# Mutating a nanobody against an ASCH domain protein

The surface this nanobody covers is a patchwork of short helices and loops, with exposed hydrophobic side chains lying among charged ones. It belongs to an ASCH domain-containing protein from a viral metagenome. All structures and outcomes here come from computer prediction, and none has been tested experimentally.

Target sequence: MSIYEKNLSEPWFSLMHCGIKKVEGRLNKGDFANMNIGDFIIFTNNELGFERKLKIRIKHISYYDNFEIYLEKETLDRCLPTLYNIEDGLKVYYKFYSKSDELEYKIKAFTFAV

Starting nanobody: QVQLVESGGGLVQAGGSLRLSCVVSGSILGVYFMGWYRQAPGKQRELVAAINAVGKTYYVDSVKGRFTISKDNAKKTVYLQMNSLKPEDTADYFCNLFRLIGDLKSVWGQGTQVTVSS

Numbering is sequential along each chain, and residues belong to the nanobody unless marked as the target's. Each step is compared with the reference, the best design so far.

## Step 1: N52Q + Y58Q + L100G

The calculation strongly disfavors this combination. In the starting design, N52 and Y58 of CDR2 both hydrogen-bond to the backbone of target T82, while L100 of CDR3 rests against target P11, W12, T82 and L83. The variant cannot be placed reliably on the target. Disturbing both bonding partners while deleting a hydrophobic side chain may simply remove too much.

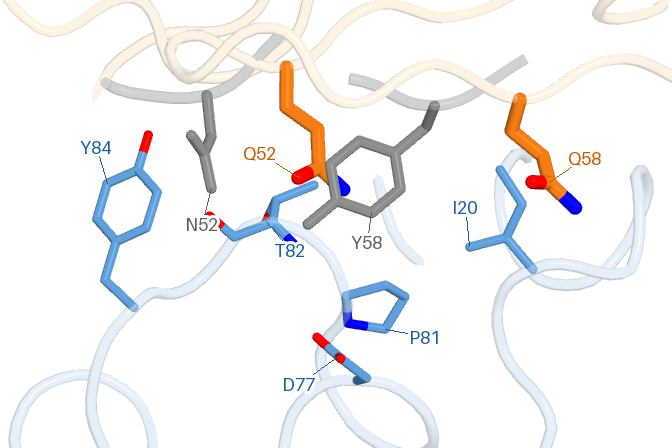
Y58Q and N52Q near target I20, P81 and T82, with old side chains gray, new ones orange and target residues blue. Each close-up shows one of several predicted models, with close polar atoms joined by dashes; some don't hold up in repeat predictions, and the text doesn't count them.

## Step 2: N52L + Y58Q + L100I

This set is also strongly disfavored, again with no dependable binding mode. Isoleucine keeps position 100 hydrophobic, but leucine at 52 has no side-chain hydrogen bond to offer, and glutamine at 58 lacks the ring that lay on target I20, P81 and T82. Their separate effects cannot be distinguished.

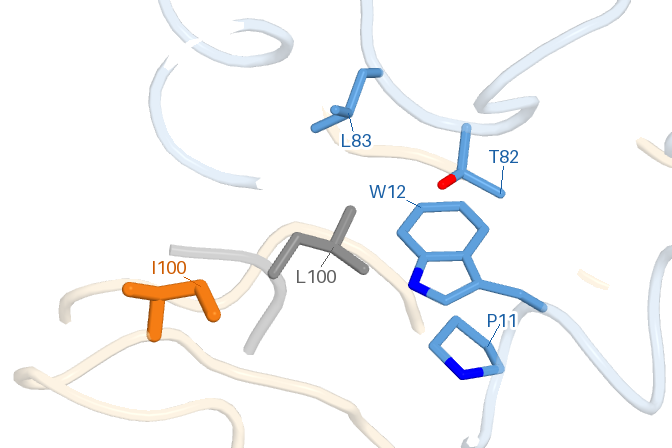
L100I, laid onto the earlier design's pose, with target P11, W12, T82 and L83.

## Step 3: Y58P

Y58P is disfavored by the calculation. Proline still touches target I20 but loses target P81 and T82, including the hydrogen bond. Elsewhere, the salt bridge from D103 to target K95 disappears. Tyrosine's reach and hydroxyl probably both matter, although proline also constrains the backbone.

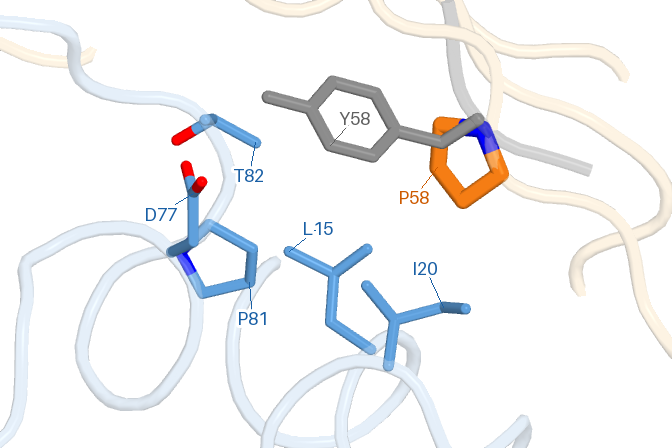
Y58P with target L15, I20, P81 and T82.

## Step 4: A53I + V54I + I101L

The calculation is indifferent to this trio, so the reference stays. The larger CDR2 side chains at 53 and 54 meet target Y84, as their predecessors did. In CDR3, L101 keeps target D88 and K91 and adds V92, while D103 loses its salt bridge. Extra hydrophobic bulk brings no net gain here.

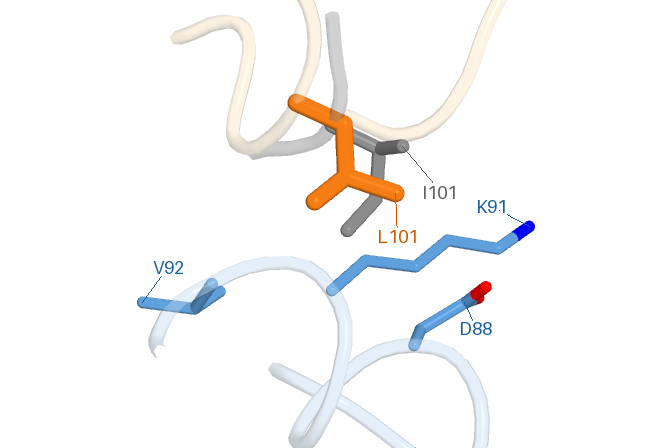
I101L with target D88, K91 and V92.

## Step 5: I101L

On its own, I101L is neither favored nor disfavored. Leucine lies against target D88 and K91 just as isoleucine does, and the D103 salt bridge again drops out. This edge of the interface appears to accept either isomer.

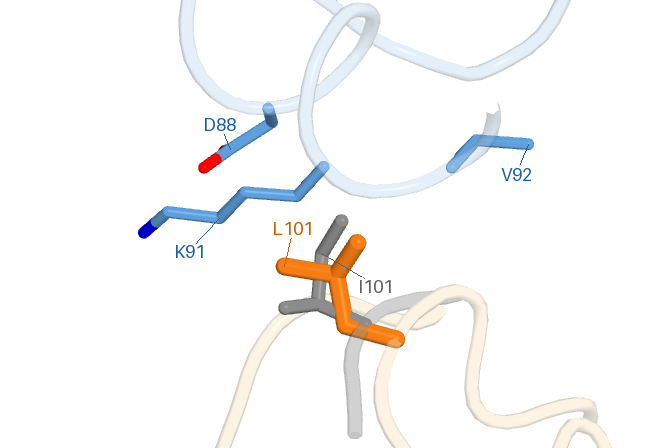
The single mutation I101L beside target D88, K91 and V92.

## Step 6: F98I

F98I is favored by the calculation and becomes the reference. This CDR3 position touches target E10 and P11 both before and after. Elsewhere, framework Y37 loses target S14 and L100 loses target T82, so the contacts do not explain the gain. A compact, β-branched side chain may fit here better than a ring.

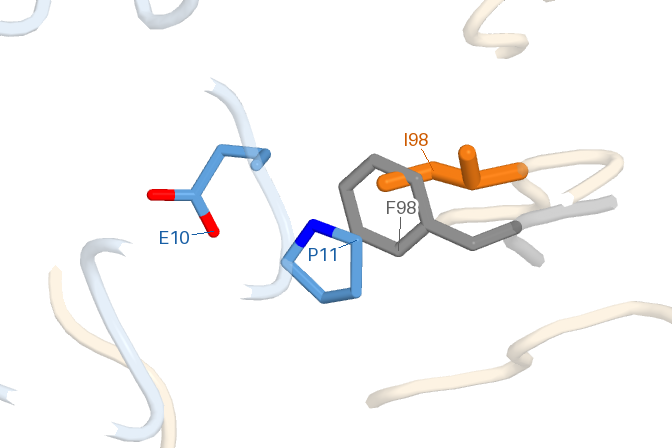
F98I with target E10 and P11.

## Step 7: N52T + V54R + Y58T

These mutations are strongly disfavored, and the nanobody shifts on the target. R54 still meets target Y84, but T52 only grazes target L15 and I20. T58 sits against target C18 and I20, bonding to the C18 backbone. Both hydrogen bonds to target T82 are gone, and the replacement apparently does not compensate.

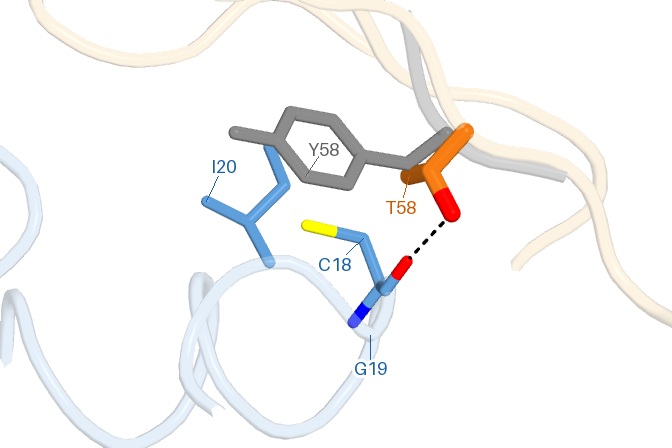
Y58T with target C18, G19 and I20, the old binder laid onto the new pose.

## Step 8: I98W + L100F + D103G

The calculation disfavors this remodeling of CDR3. W98 keeps target E10 and P11, but F100 trades target P11 and W12 for D88 and V92, retaining L83. G103 cannot form the salt bridge to target K95, and I101 and G102 lose their contacts too. Two larger rings and a flexible glycine plausibly unsettle the loop.

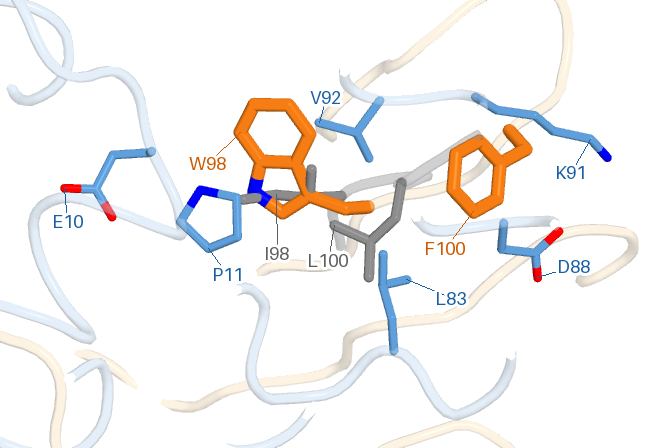
L100F and I98W with target E10, P11, L83 and V92, the old binder laid onto the new pose.

## Step 9: A53R + V54I + I101L

This trio is favored, and all three mutations pass into the new reference. R53 and I54 lie against target Y84, while L101 only brushes target K91. L100 moves from target P11 and W12 toward D88, and Y32 of CDR1 comes to rest on target W12 and L83.

Arginine can lay its long chain and flat, charged tip along an aromatic ring, which may suit target Y84. However, this variant differs from that of step 4 at both 53 and 98, so R53 cannot take sole credit.

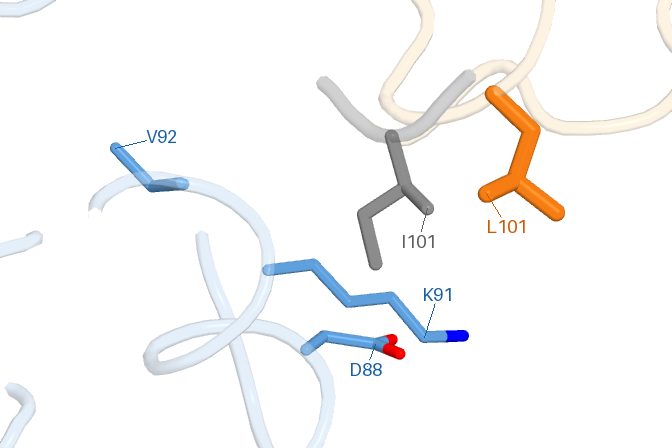
I101L near target D88, K91 and V92.

## Step 10: G102P

Proline at this CDR3 position is disfavored by the calculation. G102 has no stable contact in the reference, whereas P102 makes a backbone hydrogen bond to target K95. Yet L100 returns to target P11 and W12, and Y32 loses target W12 and L83. Stiffening the loop seems to undo the arrangement from step 9, at a cost the new bond does not cover.

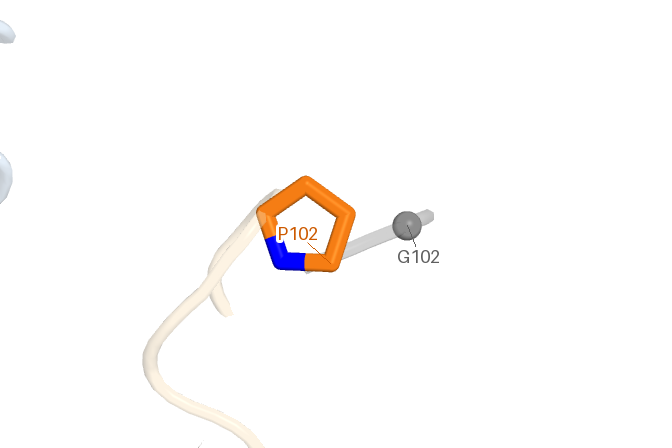
G102P, with the old binder laid onto the new pose and no target residue close enough to draw.

## Step 11: Y58L

The calculation strongly disfavors Y58L. Leucine touches target I20 and P81 but gives up both the packing and the hydrogen bond at target T82. Together with step 3, this suggests that hydrophobic contact is insufficient here without tyrosine's hold on that residue.

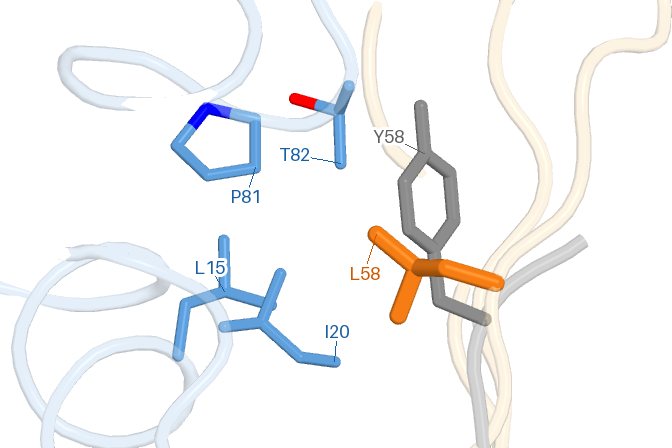
Y58L with target L15, I20, P81 and T82.

## Step 12: K105L

K105L is disfavored. Neither lysine nor leucine makes lasting contact with the target from this CDR3 position, so the contacts offer no explanation. An indirect effect through charge or loop shape is possible.

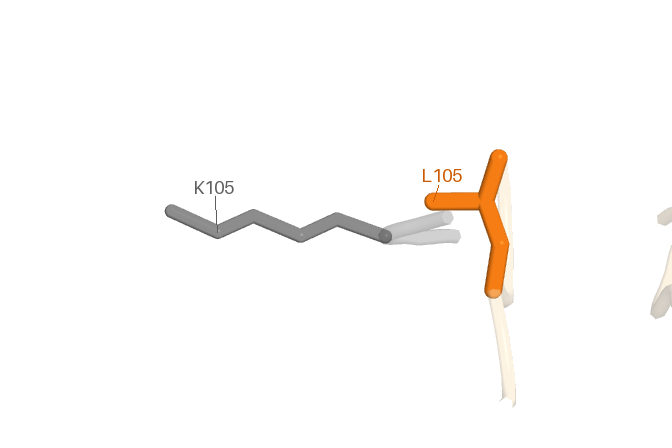
K105L, with no target residue near enough to draw.

## Step 13: L100H

Histidine at 100 is strongly disfavored by the calculation. L100 lies against target L83 and D88, but H100 holds no consistent contact. L101 picks up target L83, while Y32 loses target W12 and framework R45 loses target L48. A polar ring is probably a poor substitute for leucine beside this hydrophobic patch.

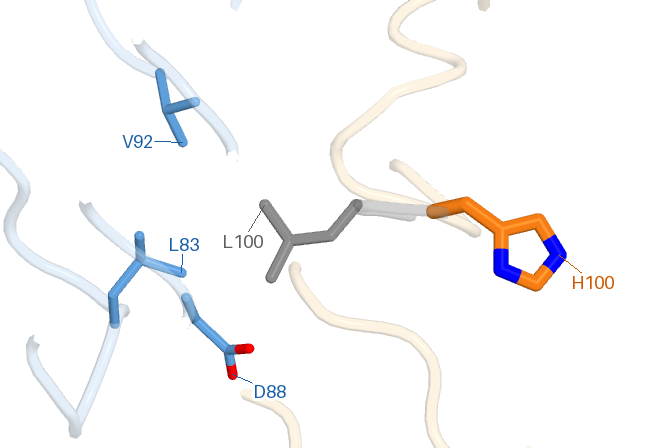
L100H with target L83, D88 and V92.

## Step 14: F33V + K105L + S106D

Together these mutations are disfavored. In CDR1, F33 spans target P11 and T82, whereas the smaller valine reaches only T82. Y37 also loses its hydrogen bond to target E10. Positions 105 and 106 stay out of steady contact. Because K105L is disfavored alone, the loss cannot be pinned on F33V.

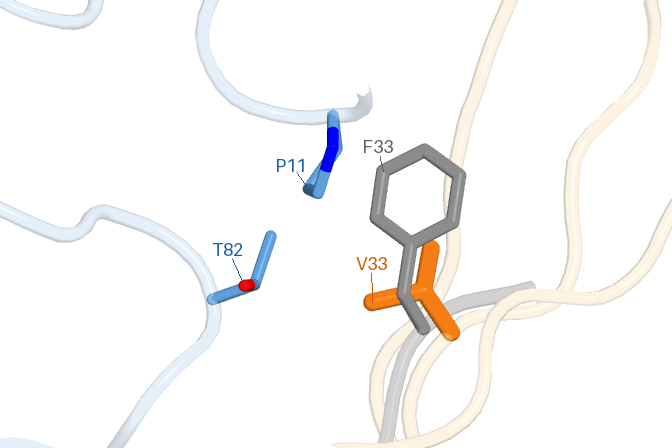
F33V with target P11 and T82.

## Step 15: L29S + R53E + I54V

The calculation strongly disfavors this set. Position 29 in CDR1 has no stable target contact either way. E53 and V54 both stay on target Y84, and E53 even adds a hydrogen bond to it. Meanwhile Y32 loses target W12 and L83, and L100 slips back to target P11 and W12. Reversing the charge at 53 may contribute, but that change is not isolated.

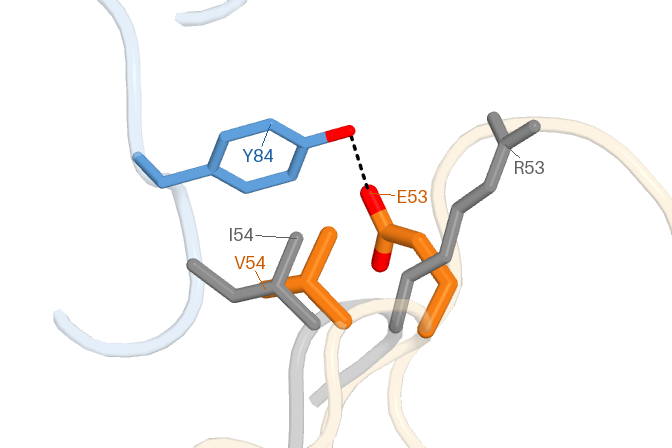
R53E and I54V with target Y84.

## Step 16: I98L

I98L is strongly disfavored. Leucine touches the same target residues, E10 and P11, and Y58 gains target P81, so the contacts do not account for the drop. Isoleucine branches closer to the backbone, which may give the shape this position needs. The same exchange is neutral at 101, showing how much its effect depends on the site.

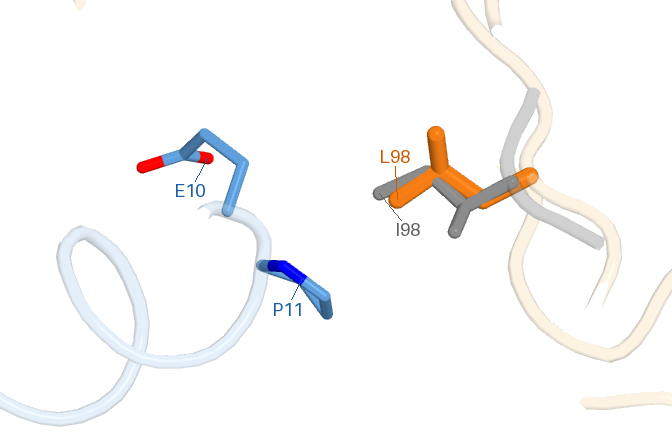
I98L with target E10 and P11.

## The final design

The best design overall is the reference from step 9, carrying A53R + V54I + F98I + I101L. The calculation strongly favors it over the start and predicts its interface with confidence.

Final nanobody: QVQLVESGGGLVQAGGSLRLSCVVSGSILGVYFMGWYRQAPGKQRELVAAINRIGKTYYVDSVKGRFTISKDNAKKTVYLQMNSLKPEDTADYFCNLIRLLGDLKSVWGQGTQVTVSS

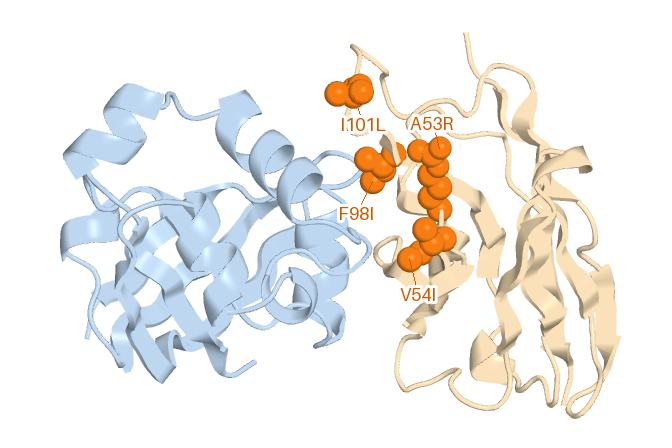
The final complex, target pale blue and nanobody pale orange, with side chains that differ from the start as orange spheres.

## What this target wants from a binder

The predictions favor holding the backbone of target T82 with N52 and Y58. Tyrosine at 58 supplies both a ring and a hydrogen bond, and every replacement tried is disfavored. Position 52 changes only alongside it, so the case for asparagine is less direct.

They also favor covering target P11, W12 and L83 with aromatic Y32 and F33 and aliphatic I98 and L100. Isoleucine is preferred at 98 over both phenylalanine and leucine. R53 and I54 suit target Y84 as part of a favored combination, while 101 tolerates either leucine or isoleucine. Around this core, the model retains K56 paired with target D77, Y37 bonded to target E10, and framework R45 and W108 against target L48.

The calculation argues against histidine at 100, proline at 102 and leucine at 105. It also warns against trading established packing for a new hydrogen bond, since several variants gain such a bond and are still disfavored.